Designing a minibinder for the exodeoxyribonuclease 7 small subunit

A tyrosine sits among leucine, isoleucine and methionine side chains on the helical surface we are looking at. That surface belongs to our target, the exodeoxyribonuclease 7 small subunit from Helicobacter, and against it lies a two-helix binder of 70 residues. Every structure and every effect on binding here is computed rather than measured.

The target sequence: MGANMEFEQKVQRVKEILESLNKNELSLKDGMKLYKEGIDNLKEAQKMLEEAKVQYEEIKDSSIEQENIDKRELDEDSNLTI

The starting binder: SLPGLPPDEQAKEKNRLAARMLERMIKRLVKQFKKFAKEVREPIESGENGHEESLEAILAALEIMARAKQ

Predicted complex (target, then binder):
Amino acid sequence: MGANMEFEQKVQRVKEILESLNKNELSLKDGMKLYKEGIDNLKEAQKMLEEAKVQYEEIKDSSIEQENIDKRELDEDSNLTI
Amino acid sequence: SLPGLPPDEQAKEKNRLAARMLERMIKRLVKQFKKFAKEVREPIESGENGHEESLEAILAALEIMARAKQ
Repeated sequence: MGANMEFEQKVQRVKEILESLNKNELSLKDGMKLYKEGIDNLKEAQKMLEEAKVQYEEIKDSSIEQENIDKRELDEDSNLTI
Repeated sequence: SLPGLPPDEQAKEKNRLAARMLERMIKRLVKQFKKFAKEVREPIESGENGHEESLEAILAALEIMARAKQ
């Protein structure tokens, strides 16, 4: 929920930076400052994509891992405890 | 830099280059998100594994990202 809003904010900021750069009324110094900010925002947005991919893999692994853990716990419980 | 241009025109050209670079990067990022969203949607539509709510949350976030290009 909060990560979705942060992503939109970062992409929206890059769109504003693009508009500012395209107006072409900036000094080189100000333009490069905005460019660096745009790069930082895109890096953070890319990190969010990577985090979503990790969550997806964890969901898939959780299904497989949960099935395997349930089998092991049943076997171990019958051998070791009550 | 661009030799032969006055300094203020060199700044304008560099700012245009910066805008083109950012535009290419955001387009690529949106394309990657759309591709991944398709990958996530397949298990949701098939209903195979019971993780649909978590996958739908991921898909919703990806679709918001794809629309932000607008």

Each round mutates the binder and compares the result with the parent sequence, the best design so far.

We begin with S54->L, in the binder's second helix, where the serine rests against target I59. Once the leucine is introduced, the design becomes a weaker binder in the prediction. No reliable bound arrangement emerges, so contacts cannot tell us why, and the parent sequence stays.

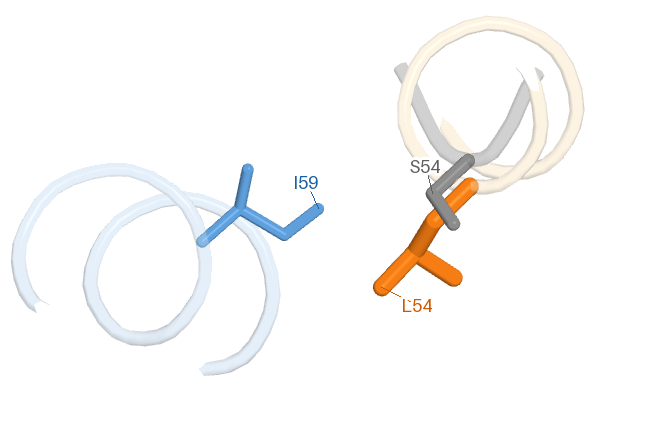
S54->L beside target I59, with the old side chain gray, the new one orange and the target's residues blue. These views use one predicted model apiece and draw its polar contacts as dashes; the discussion ignores those that don't recur across predictions.

Round two is K14->F, in the first helix, where the lysine touches target L28. Should the binder carry this mutation, its predicted affinity rises sharply. The binder shifts, and the ring meets target L28, G31, M32 and Y35, our opening tyrosine. Glycine has no side chain, so G31 probably leaves a greasy hollow that a flat ring fills well. This becomes the parent sequence.

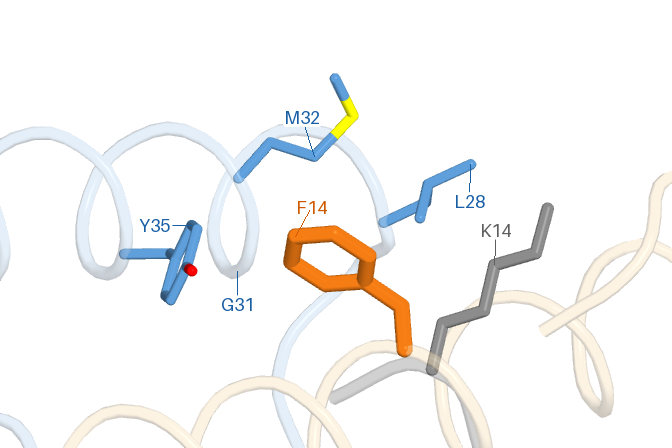
K14->F with target L28, G31, M32 and Y35.

Next comes K12->R/F14->R/V40->F. The lysine touches target N24, the phenylalanine covers that hollow, and the valine meets target Y56. Introduced into the parent sequence, these mutations produce a large loss in predicted binding, with no dependable placement of the binder. A charge in the hollow is a plausible cause, though we cannot separate the three.

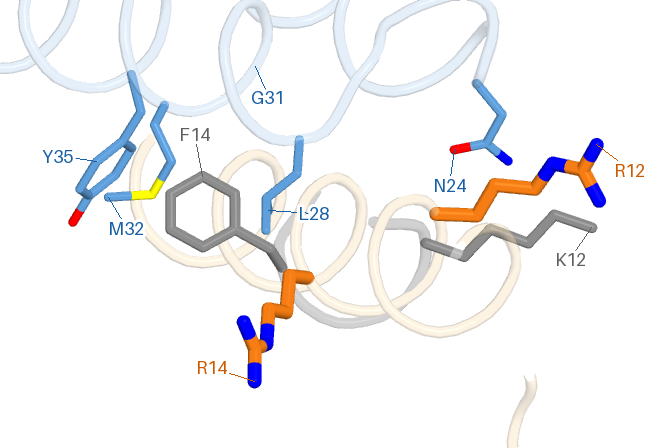
F14->R and K12->R with target N24, L28, G31, M32 and Y35.

Round four tries K12->A/R20->K/F33->I. Binder K12 touches target N24, binder R20 has no lasting partner, and binder F33 lies against target F7 and L49. Computed binding afterward is on par with the parent sequence, which we keep. The alanine only grazes N24, the new lysine stays unengaged, and the isoleucine retains both partners, suggesting that a ring is optional there.

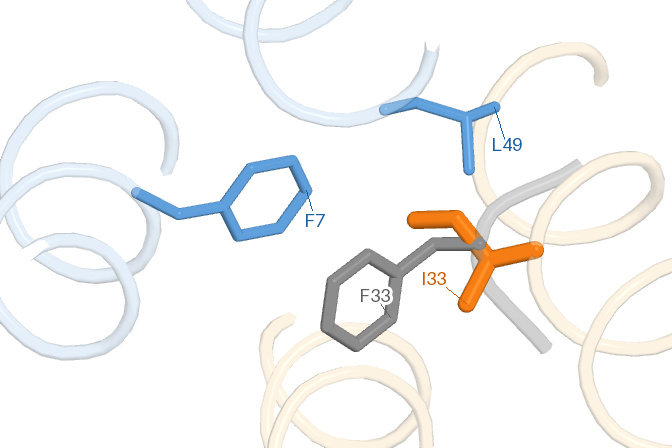
F33->I with target F7 and L49.

In R16->N/E23->G/E63->D, only binder E23 starts with a steady contact, to target L18. Following these mutations, the modelled complex shows essentially unchanged binding, and none is kept. The asparagine forms a hydrogen bond to target N24, while the glycine all but loses L18. The gain and loss may cancel, or both may be minor.

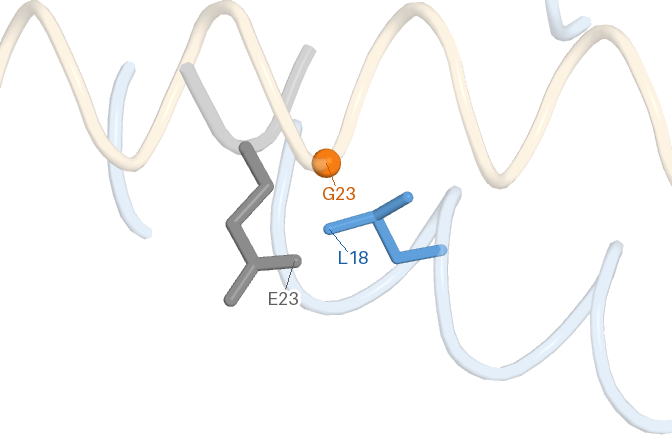
E23->G beside target L18.

Round six is A19->K/M21->E/F33->I. The alanine touches target L21, the methionine target Y35, and the phenylalanine target F7 and L49. Once these are introduced, the design is predicted to bind neither more tightly nor more weakly, so the parent sequence stands. The lysine extends to target L18 and N22 as well, and the others keep their partners. Perhaps binder positions 19 and 21 lie near enough to water to tolerate charge.

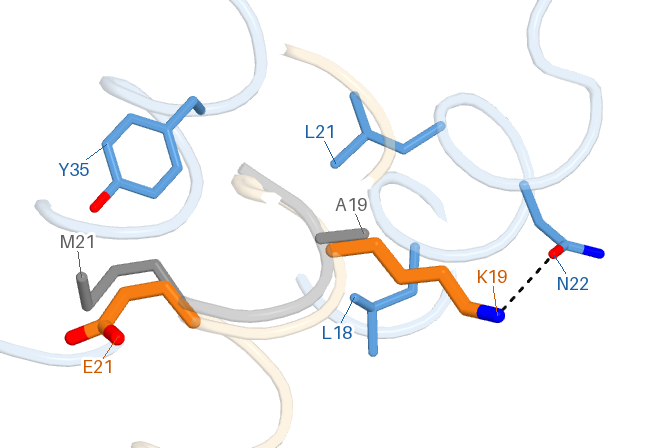
A19->K and M21->E with target L18, L21, N22 and Y35.

Now take A18->L, at a first-helix alanine against target L21 and Y35. Should the binder carry leucine here, its affinity is expected to fall. The leucine meets target M32 and Y35, while binder F14 loses target G31 and Y35. The larger side chain seems to crowd the ring one helical turn away, and we keep alanine.

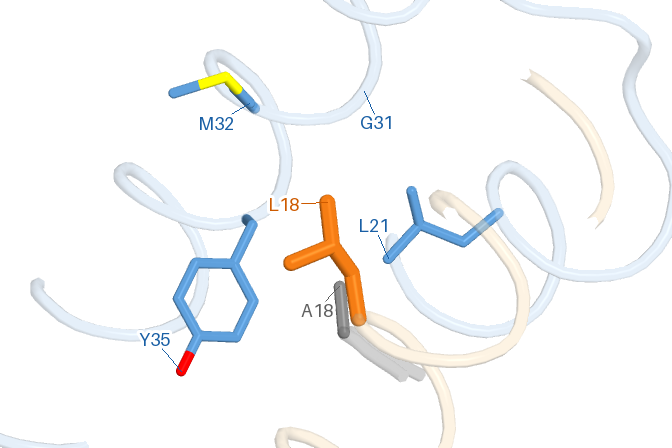
A18->L with target L21, G31, M32 and Y35.

Round eight combines F14->L/A19->I/L29->A. The phenylalanine fills the hollow, the alanine touches target L21, and the leucine meets target A45 and Q46. Introduced into the parent sequence, the set produces a steep loss in computed binding. The bound structure is too uncertain to read, but shrinking two hydrophobic side chains together may remove too much packing.

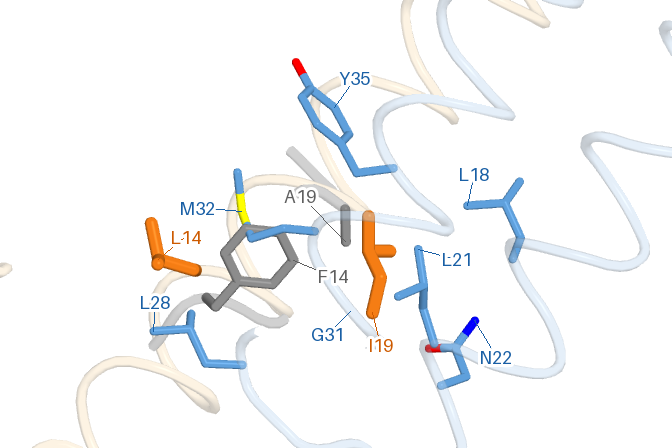
F14->L and A19->I with target L18, L21, N22, L28, G31, M32 and Y35.

L29->Y changes only that first-helix leucine beside target A45 and Q46. Predicted binding after this mutation is worse than that of the parent sequence. The tyrosine meets target L42 and hydrogen-bonds to Q46, but the binder shifts and its I26 loses target V11 and K15. The new bond apparently does not pay for accommodating the ring.

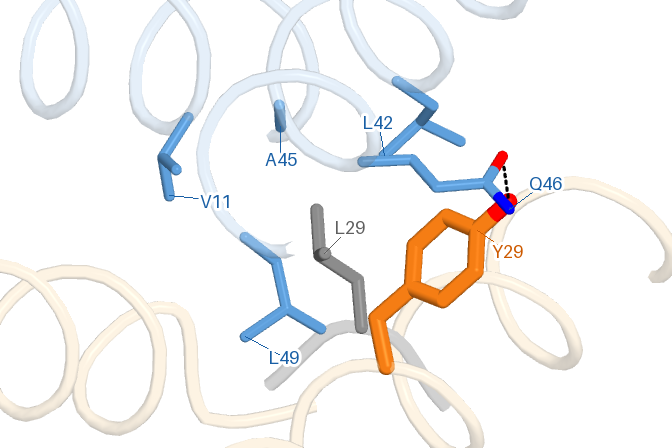
L29->Y with target V11, L42, A45, Q46 and L49.

Round ten, F14->D/L29->V/E63->N, replaces the ring in the hollow, the leucine on target A45 and Q46, and an unengaged second-helix glutamate. Following these mutations, the modelled complex shows impaired binding. The valine reaches target F7, L42 and Q46, and the asparagine touches target M5 and hydrogen-bonds to E8. The aspartate, however, keeps only target L28, and emptying the hollow may outweigh the additions.

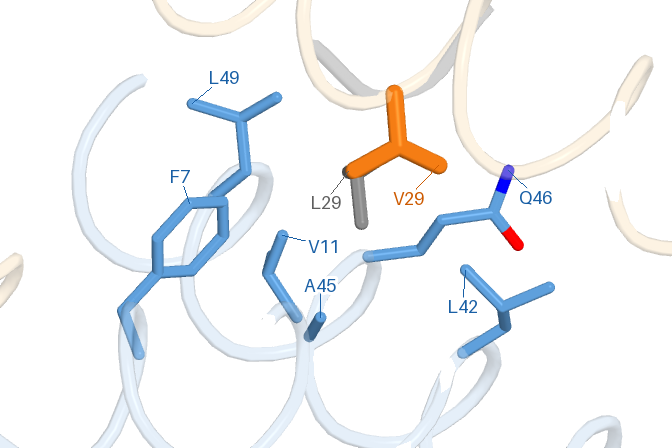
L29->V with target F7, V11, L42, A45, Q46 and L49.

Now we see F33->I alone, at the first-helix position facing target F7 and L49. Once it is introduced, the design is computed to be neither a tighter nor a weaker binder. Both partners remain, so a branched hydrophobic side chain seems to serve about as well as the ring. The parent sequence is unchanged.

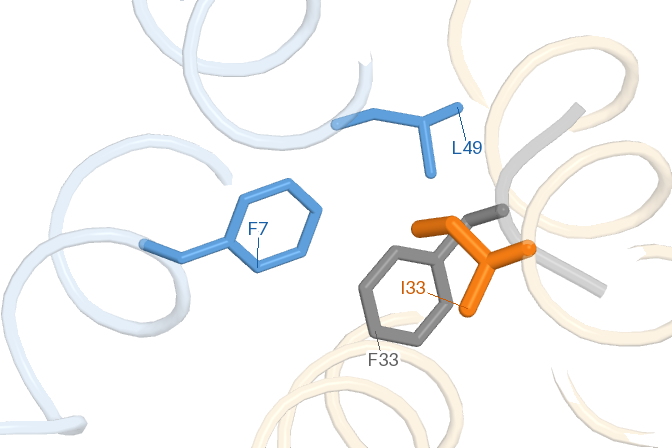
F33->I between target F7 and L49.

Round twelve is F33->I/E48->A/K69->A. The phenylalanine touches target F7 and L49, the loop glutamate has no steady partner, and the lysine, ending the second helix, forms a salt bridge with target E58. Should the binder carry all three, its predicted affinity climbs greatly, and this becomes the parent sequence. The isoleucine keeps its partners, binder A48 stays unengaged, and binder A69 settles on target F7. As the binder shifts, its H51 and S54 regain target I59, and its L55 regains target Y56. Since F33->I alone is neutral, one or both alanines probably matter, perhaps by letting the second helix seat better.

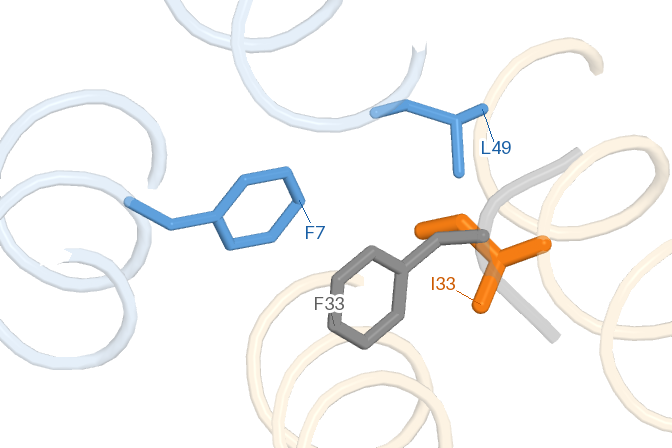
F33->I, one of this round's mutations, with target F7 and L49.

Next is I33->F/H51->L/S54->M. The isoleucine meets target F7 and L49, the histidine and serine both touch target I59, and the histidine, in the loop, hydrogen-bonds to target S63. Introduced into the parent sequence, these produce a large loss in modelled binding. All three positions keep their packing partners, but leucine cannot make the hydrogen bond. That loss, or the added bulk at binder position 54, may be responsible.

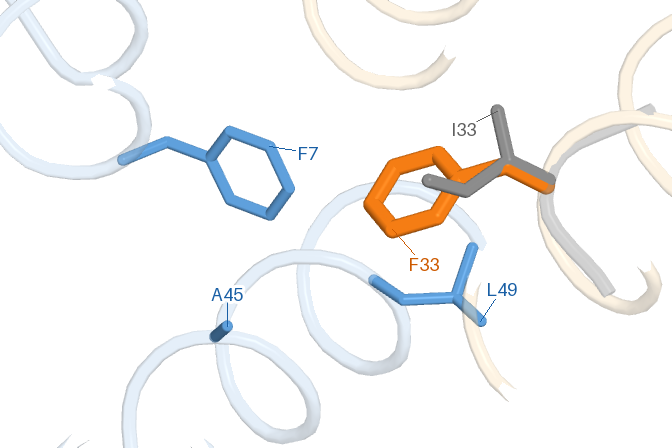
I33->F with target F7, A45 and L49.

Round fourteen tries F14->L/I26->F/P43->V. The phenylalanine occupies the hollow, the isoleucine contacts target V14 and L42, and the proline just brushes target Y56. Predicted binding afterward is on par with the parent sequence, which stays. The leucine holds only target L28, the new ring adds target V11 and K15, and the valine remains marginal. Better packing at binder position 26 may offset poorer packing at 14.

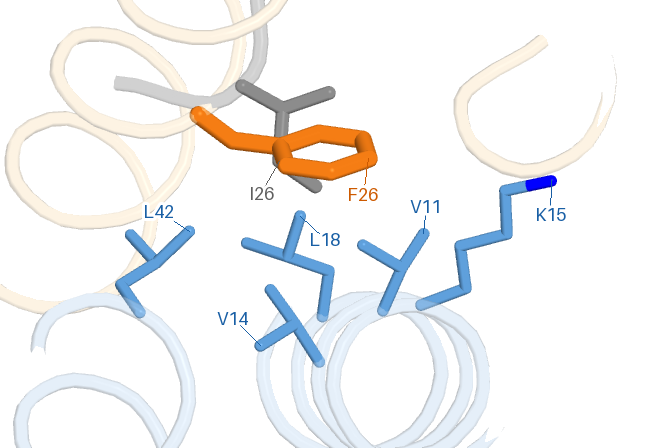
I26->F with target V11, V14, K15, L18 and L42.

With S54->E we return to the serine against target I59. Following this mutation, the complex shows about the same computed binding, and serine is retained. Glutamate still touches I59. Given the earlier results with leucine and methionine, this position may be partly exposed and care more about polarity than size.

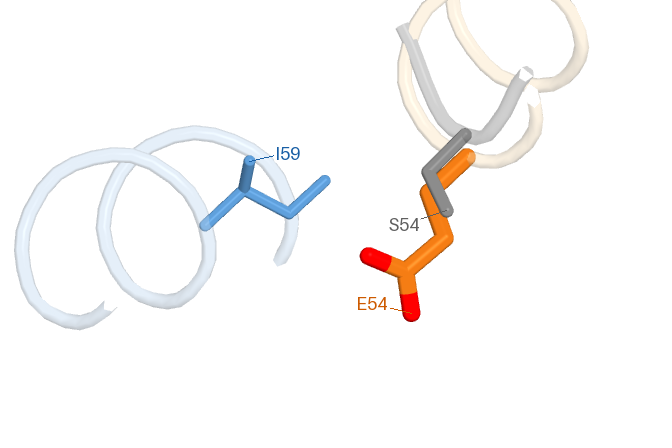
S54->E beside target I59.

Round sixteen, A69->L, enlarges the alanine resting on target F7. Once it is introduced, the design is expected to bind neither more tightly nor more weakly, so it is not carried forward. The leucine adds target V11, but binder I26 loses target V14 and binder I33 loses target F7, which looks like an even trade.

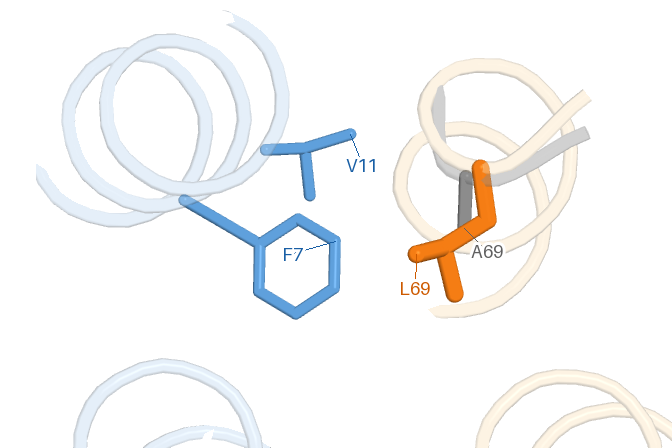
A69->L with target F7 and V11.

The best design overall is therefore that of round twelve. It carries K14->F/F33->I/E48->A/K69->A, has a confidently modelled interface, and is predicted to bind far better than the start.

Its sequence: SLPGLPPDEQAKEFNRLAARMLERMIKRLVKQIKKFAKEVREPIESGANGHEESLEAILAALEIMARAAQ

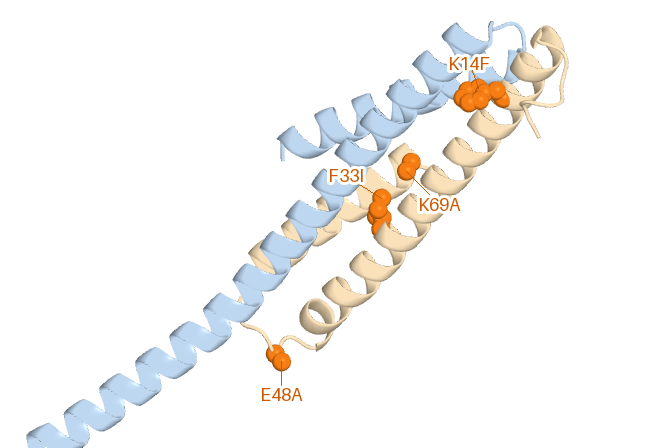
The whole final complex, target pale blue and binder pale orange, with side chains that differ from the start as orange spheres.

So what does this target want? The predictions favor a long hydrophobic stripe on the binder's first helix. Its best-supported feature is phenylalanine at position 14, over target L28, G31, M32 and Y35, with a small alanine at binder position 18 leaving it room. Binder L22, M25, I26, L29, I33, F36 and V40 continue the stripe to target Y56, although L22, M25 and F36 are never varied. Leucine is the favored choice among those tried at 29, while either isoleucine or phenylalanine can fill 33.

Along the binder's loop and second helix, the predictions favor H51 bonded to target S63, a polar residue at position 54 beside target I59, and alanines at 48 and 69, tested only together. They argue against extra bulk at 18 and 29, greasy side chains at 54 and, less directly, charge at 14. Above all, they favor contacts that leave their neighbors in place, since a new contact can easily cost an old one.